A phenylalanine on one strand of the target lies among several side chains of the starting nanobody (VHH). The target is a glyoxalase/bleomycin resistance protein/dioxygenase from Acidobacteriaceae.

Target sequence: MQLPFVHVELNTKDLEKTKAFYGELCGWEFNDATTEMGPYTTFLQGTLPSGGITTILDAPSPWLPYIGVEDIQAATDKAASLGANVFLRGHEVANVGWLSLLFDPNGTMVGLFQPVKM

Starting nanobody: QVQLQESGGGLVQAGGSLRLSCTASGRPDGIKYMGWFRQAPGKDREFVAAISDDGDSTDNAGSVKGRFTISRDNAKNTVYLQMNSLKPEDTAVYYCAALGVYTTDGFSIKLYWGQGTQVTVSS

Folding the sequences together gives this model.
Amino acid sequence: MQLPFVHVELNTKDLEKTKAFYGELCGWEFNDATTEMGPYTTFLQGTLPSGGITTILDAPSPWLPYIGVEDIQAATDKAASLGANVFLRGHEVANVGWLSLLFDPNGTMVGLFQPVKM
Amino acid sequence: QVQLQESGGGLVQAGGSLRLSCTASGRPDGIKYMGWFRQAPGKDREFVAAISDDGDSTDNAGSVKGRFTISRDNAKNTVYLQMNSLKPEDTAVYYCAALGVYTTDGFSIKLYWGQGTQVTVSS
């Protein structure tokens, strides 16, 4: 069974230039929020995959995809057995789901996400 | 805004030990995970170790397994990397990292980096 991407995050140094570029290129509409950790902007809300934009210094990847899984603990264990390094394991986000952050065997960052059942 | 300050780097002979510290300030509610990365000259930054906010879960890169131990003191907002049995190939700038998970939408993450501390292991 092929597992889908369910979310992507874009890490940018310049939020307004990014919104302008992708707004014109893709027709994306943006929803801005301010969090304790800084601004966060969403796009493609209600689609699969959905998207977010953050600002991060020295991000290991400009894009961070999240792969949808049915069992976050089992999927994270499998990734580790295949040579991934686990930075964050099965962190629960209330009313949203569970996520893991990994570095694959080549050092590429990737997320796993198990949504709450609706 | 989150600020990370590393300390404890230096010059050490092969087989020796060092303990790195990283103190976080300005921690918003979303900062839950901390870790260490390193970057040798001419190489990509690589994962070394990570620890959960309660200290119950740790992970280490295979190249340092059994030699490096990550720990934390939440009262001081500090994580430590105990580096034993050091080898010349451990020579690198070591960076502290903190991972925030935002509660808005539940999907956002932000990775913060310190300025780095040099570790040099002589043969």
């Amino acid at each position: 069974m092929q597992l889908p991407f369910v979310h992507v995050e874009l890490n940018t140094k310049d939020l307004e230039k990014t919104k302008a570029f992708y707004g014109e290129l893709c027709g994306w509409e943006f929803n801005d929020a301010t969090t304790e950790m800084g601004p966060y902007t969403t796009f493609l809300q209600g689609t699969l995959p959905s998207g977010g934009i953050t600002t991060i210094l020295d991000a290991p990847s400009p894009w961070l995809p999240y792969i949808g899984v049915e069992d976050i603990q089992a999927a994270t264990d499998k990734a580790a057995s295949l040579g991934a390094n686990v930075f964050l394991r099965g962190h629960e986000v209330a009313n949203v789901g569970w996520l893991s952050l990994l570095f694959d065997p080549n050092g590429t960052m990737v997320g796993l996400f198990q949504p709450v059942k609706m | 805004q989150v600020q990370l300050q590393e300390s404890g780097g230096g010059l050490v002979q092969a087989g020796g030990s060092l303990r790195l510290s990283c103190t976080a300030s300005g921690r918003p509610d979303g900062i839950k995970y901390m870790g260490w990365f390193r970057q040798a000259p001419g190489k990509d930054r690589e994962f070394v170790a990570a620890i959960s906010d309660d200290g119950d879960s740790t992970d280490n890169a295979g190249s340092v397994k059994g030699r490096f131990t990550i720990s934390r003191d939440n009262a001081k907002n500090t994580v430590y990397l105990q580096m034993n049995s050091l080898k010349p190939e451990d020579t690198a700038v070591y960076y502290c990292a903190a991972l925030g998970v935002y509660t808005t939408d539940g999907f956002s993450i932000k990775l913060y980096w310190g300025q780095g501390t040099q570790v040099t292991v002589s043969s």

That phenylalanine is target F87, numbering each chain sequentially rather than by an antibody scheme. All structures and binding changes here are computed, and none has been checked by experiment. Mutations are always in the binder, and each variant is compared with the reference, the best design so far.

Problem: Is the D29E/D59G/V101M variant predicted to strengthen or weaken binding?

Solution: It is predicted to weaken it. In the reference, binder D29 sits near the like-charged target E36, binder D59 hydrogen-bonds to the target's V86 backbone, and binder V101 rests against target H91. The variant cannot be placed reliably, so its contacts offer no explanation.

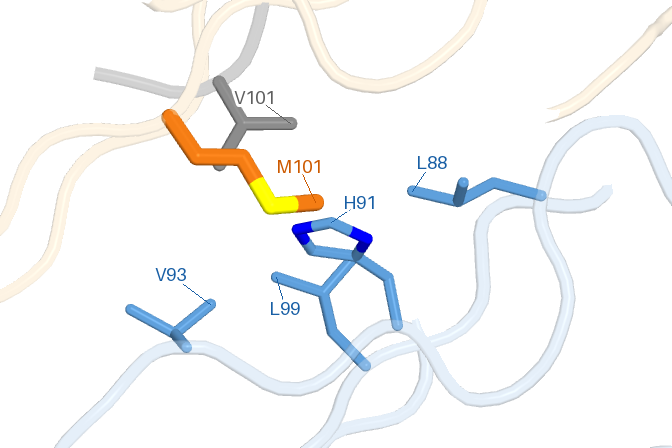
V101M near target L88, H91 and V93, with the old side chain gray, the new one orange and target residues blue. Here and below, any dashes link polar atoms that lie close in one sampled model; the text counts only contacts that most of the models share.

Problem: Should G35D/L99Y/L111R go into the affinity-maturation round?

Solution: No; the prediction is weaker binding. Binder G35 grazes target F87, while both leucines press against it. No dependable structure emerges, but two charges and a bulkier ring plausibly suit this nonpolar patch poorly.

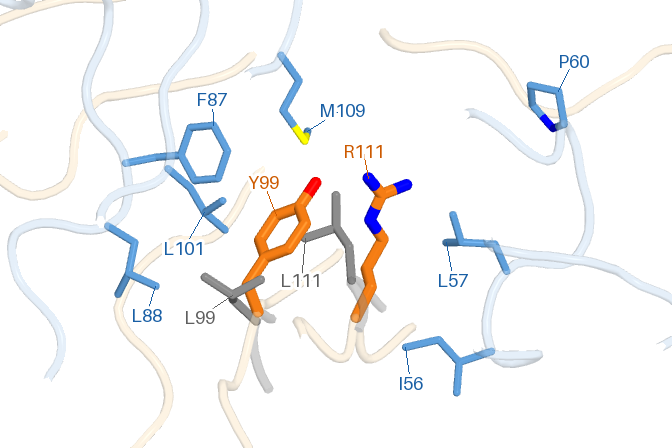
L111R and L99Y with target I56, P60, F87 and L88.

Problem: Say whether M34V/V101I/L111W is predicted to raise binding.

Solution: It is, and the variant becomes the reference. Binder W111 keeps target P60 and F87 and trades I56 for A59 and M109. Binder I101 adds target L88 to H91, position 34 loses its faint touch on target F87, and binder L99 leaves target L101. Larger nonpolar side chains may fill the surface better, though no mutation is isolated.

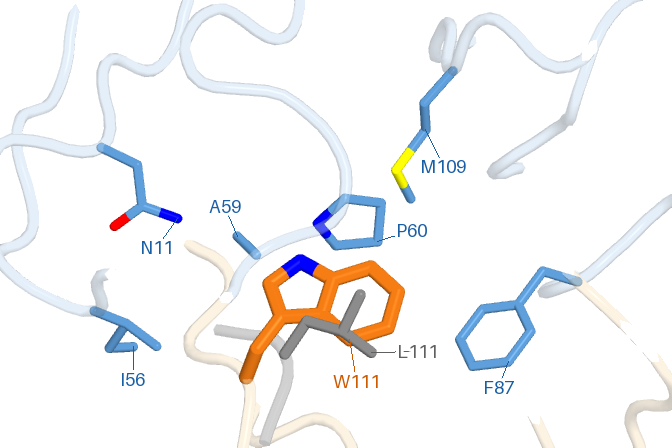
L111W with target A59, P60, F87 and M109.

Problem: Does G30L/I101E/F107Y reduce binding to the target?

Solution: Yes, predicted binding falls. Binder G30 has no lasting contact, I101 lies against target L88 and H91, and binder F107 nestles among target H7, Y66, L99 and F113. A charge or hydroxyl may be costly in these packed positions, but the variant's placement is uncertain.

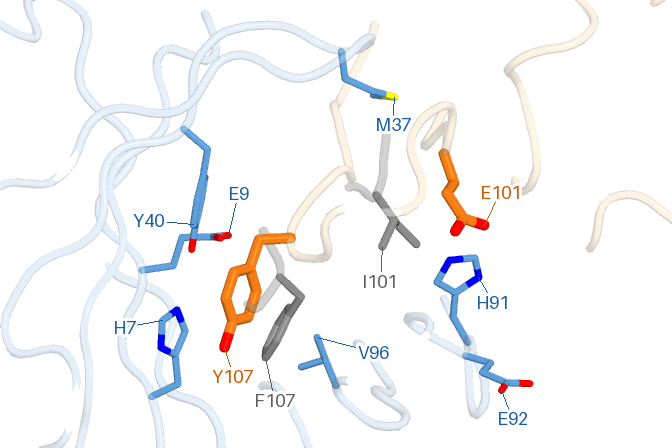
F107Y and I101E with target H7, E9, Y40 and H91.

Problem: Is the Y102P variant predicted to strengthen or weaken binding?

Solution: It is predicted to strengthen it, and Y102P joins the reference. The tyrosine lies against target T35, M37 and Y40; proline meets target E36 and M37 and makes a backbone hydrogen bond to H91. Binder T103 gains hydrogen bonds to target E36 and A94, although binder Y33, T103 and F107 each lose a contact. Proline restricts the backbone, which may favor a better-fitting CDR3 loop.

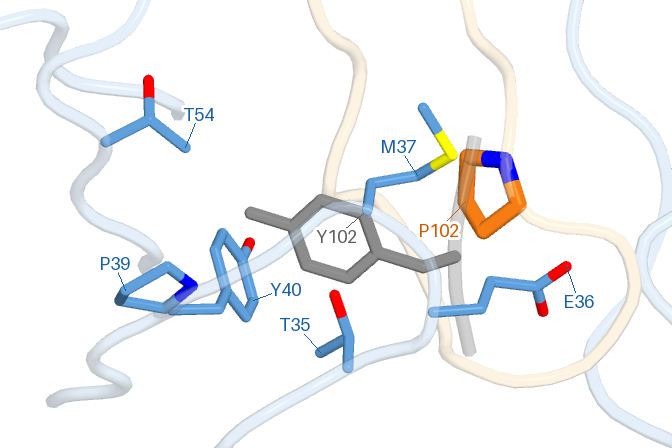
Y102P with target T35, E36, M37 and Y40.

Problem: Should A50G/T104Q/F107H go into the affinity-maturation round?

Solution: No; modelled binding drops sharply. In the reference, binder A50 touches target F87, binder T104 hydrogen-bonds to target E36, and binder F107 occupies its largely aromatic pocket. Lost nonpolar packing is a possible cause, with no trustworthy structure to confirm it.

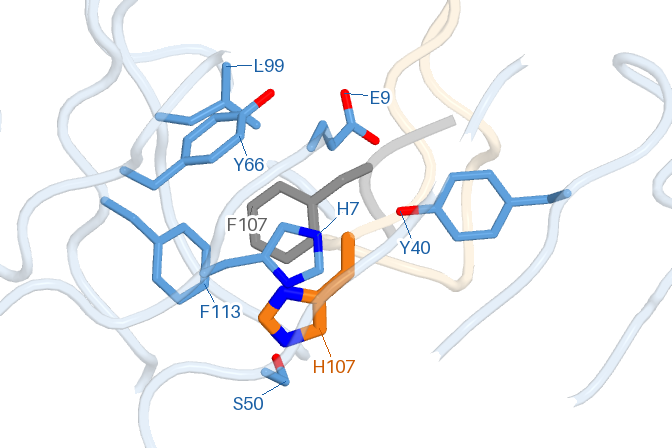
F107H with target H7, E9, Y66, L99 and F113.

Problem: Say whether I109L raises predicted binding.

Solution: It doesn't; predicted binding is about flat, and the reference stays. The side chain shifts from target L99 to L101, apparently an even exchange of leucines. Binder K110 and W111 gain some packing, while binder D105 loses a hydrogen bond to the target's E36 backbone.

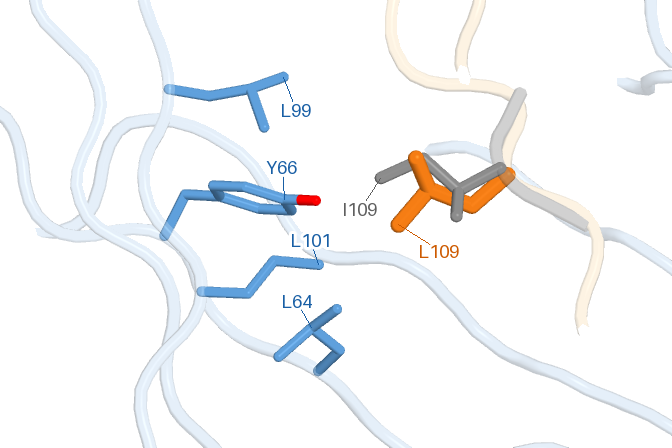
I109L with target L64, Y66, L99 and L101.

Problem: Does S57N/D59H/T103D reduce binding to the target?

Solution: Yes, it is expected to. Position 57 makes no stable contact either way. Binder H59 keeps the bond to the target's V86 backbone, but binder positions 59 and 60 lose their bonds to target N85. Binder D103 retains its backbone bonds, yet swaps a side-chain bond to target E36 for a nearby like charge. Both repulsion and lost bonds could contribute.

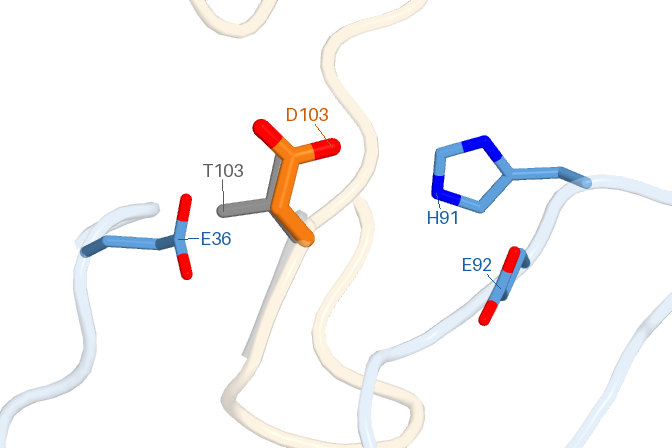
T103D with target E36, H91 and E92.

Problem: Is the L99G variant predicted to strengthen or weaken binding?

Solution: It is predicted to weaken it greatly. Binder L99 covers target F87 and L88, and glycine has no side chain to do so. The variant has no convincing placement, but this lone mutation suggests that the leucine's packing, or its support of the loop, is central.

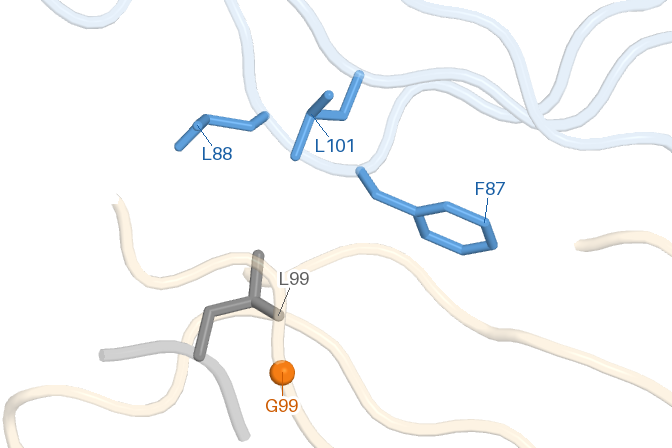
L99G with target F87, L88 and L101.

Problem: Should P102I/T103S/K110H go into the affinity-maturation round?

Solution: It is optional; computed binding hardly moves, and the reference stays. Binder I102 meets target T35 and M37, binder S103 bonds to the target's A94 backbone, and binder H110 settles against target M37 and I56. Added packing may offset the hydrogen bonds lost to target E36 and H91.

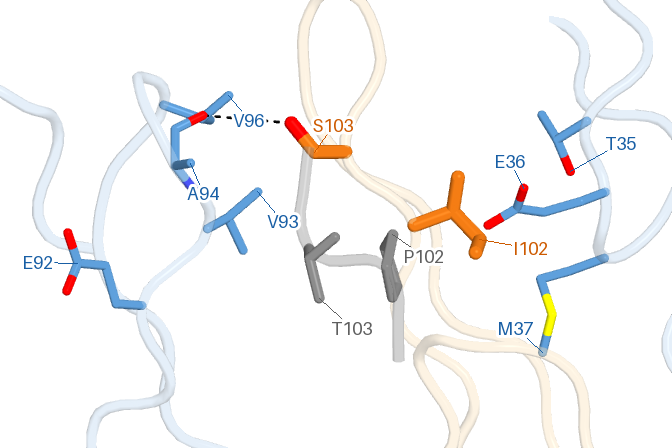
P102I and T103S with target T35, E36, M37 and A94.

Problem: Say whether D59E/I101Y/P102F raises predicted binding.

Solution: It doesn't; predicted binding is far lower. Binder D59 bonds to target N85 and V86, while the compact binder I101 and P102 fit against target L88, H91, E36 and M37. Two large rings may crowd this stretch, though the new contacts cannot be established.

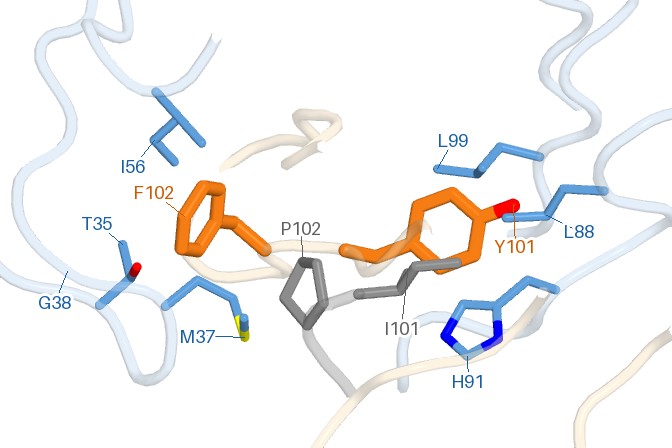
P102F and I101Y, laid onto the reference's pose, with target M37, L88 and H91.

Problem: Does Y33Q/D59S/T104I reduce binding to the target?

Solution: No, predicted binding holds, and the reference is unchanged. Binder Q33 keeps target L88 and adds packing and a hydrogen bond at F87. Binder S59 keeps the bond to target V86 but loses N85, and binder I104 exchanges its bonds to target E36 for contact with A94. Gains and losses appear to cancel.

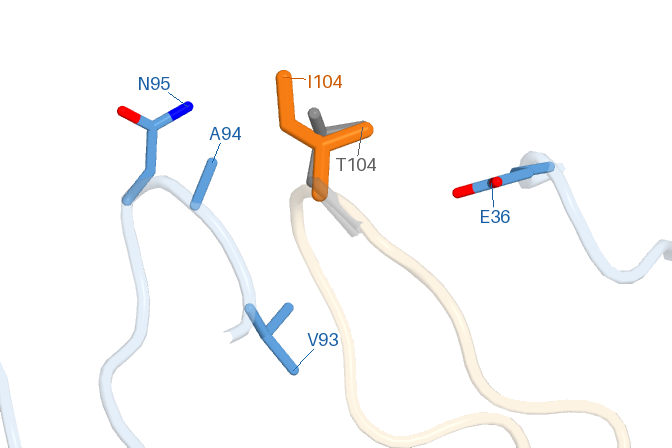
T104I with target E36, V93, A94 and N95.

Problem: Is the A50L/G100A/W111V variant predicted to strengthen or weaken binding?

Solution: It is predicted to weaken it severely. Binder A50 and W111 both touch target F87, the tryptophan also reaches target M109, and binder G100 brushes target M37. Without a reliable structure, crowding at the small positions and a gap left by tryptophan are both plausible.

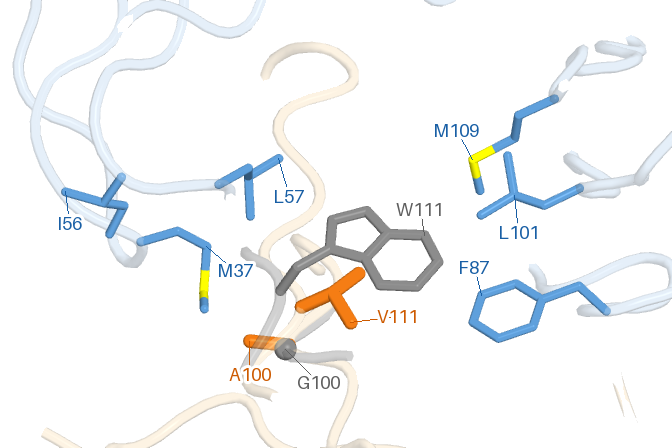
W111V and G100A with target M37, F87 and M109.

Problem: Should D59S/A97S/F107E go into the affinity-maturation round?

Solution: No; it is expected to undermine binding badly. D59S has already appeared in a neutral variant, and binder A97 only skims target F87. F107E would put an acid beside target E9 in place of a well-packed ring. That is a plausible penalty, but the mutation is not tested alone and the variant's position is unresolved.

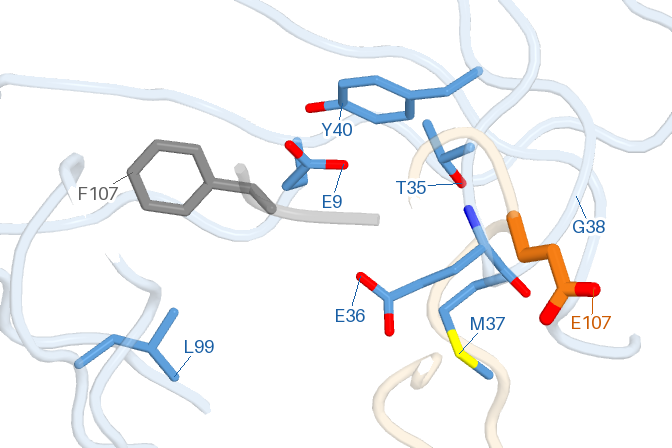
F107E, laid onto the reference's pose, with target E9, Y40 and L99.

Problem: Say whether P102I/T103S/D105G raises predicted binding.

Solution: It doesn't; the prediction is roughly level, so the reference stays. Binder I102 lies against target T35, M37 and Y40, and binder F107 gains backbone bonds to target H7 and Y40. Removing binder D105 takes a like charge away from target E36, but binder positions 103 to 105 lose their bonds to that residue. These changes seem to balance.

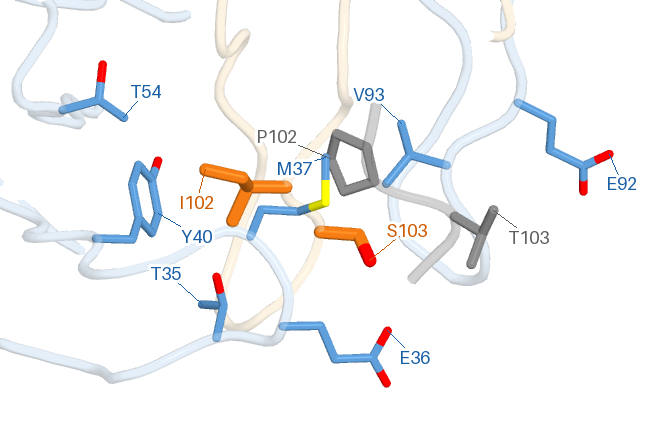
P102I and T103S with target T35, E36, M37 and Y40.

Problem: Does D54K/I109L/K110Y reduce binding to the target?

Solution: No, it increases predicted binding, and all three mutations are kept. Where binder K110 only brushes target M37 and I56, the tyrosine packs against target M37, G38, T54 and I56 and hydrogen-bonds to the G38 and P39 backbones. A ring tipped with a hydroxyl suits such a mix of nonpolar surface and exposed backbone, although K110Y is not isolated. Position 54 still has no steady contact, and I109L, neutral alone, again reaches target L101. Binder positions 102 to 104 each lose a backbone bond, while packing grows elsewhere in CDR3.

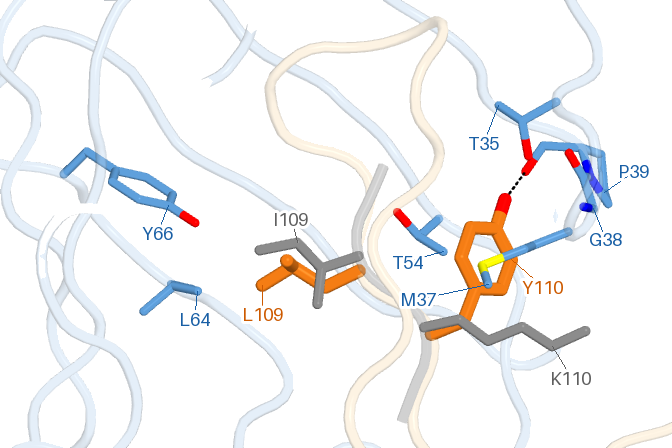
K110Y and I109L with target M37, G38, P39 and T54.

This variant is the best overall and is predicted to bind far better than the start, with a confidently modelled interface. It carries M34V, D54K, V101I, Y102P, I109L, K110Y and L111W.

Final sequence: QVQLQESGGGLVQAGGSLRLSCTASGRPDGIKYVGWFRQAPGKDREFVAAISDKGDSTDNAGSVKGRFTISRDNAKNTVYLQMNSLKPEDTAVYYCAALGIPTTDGFSLYWYWGQGTQVTVSS

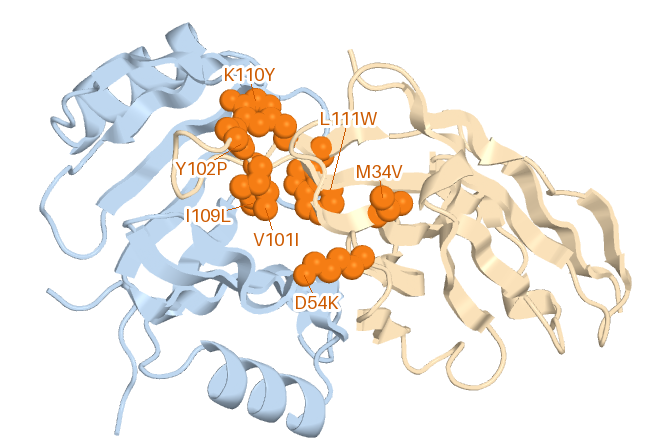
The final complex, with the target pale blue, the binder pale orange and side chains that differ from the start as orange spheres.

The predictions favor a nonpolar collar around target F87, formed by binder F37, F47, a small A50, L99 and a large W111. They also favor phenylalanine at binder 107, facing target H7, E9, Y66 and F113. Along CDR3, the preferred design has isoleucine at 101 against target H91, proline at 102 and tyrosine at 110 against target M37, and threonines bonding to target E36, though those bonds seem exchangeable for other contacts. A short polar side chain at binder 59 suits the target's V86 backbone.

The predictions argue against stripping the side chain from binder L99. Less directly, since the mutations come in groups, they disfavor shrinking binder W111, replacing binder F107, putting large rings at both 101 and 102, adding charges around target F87, and bringing new acids close to target E9 or E36.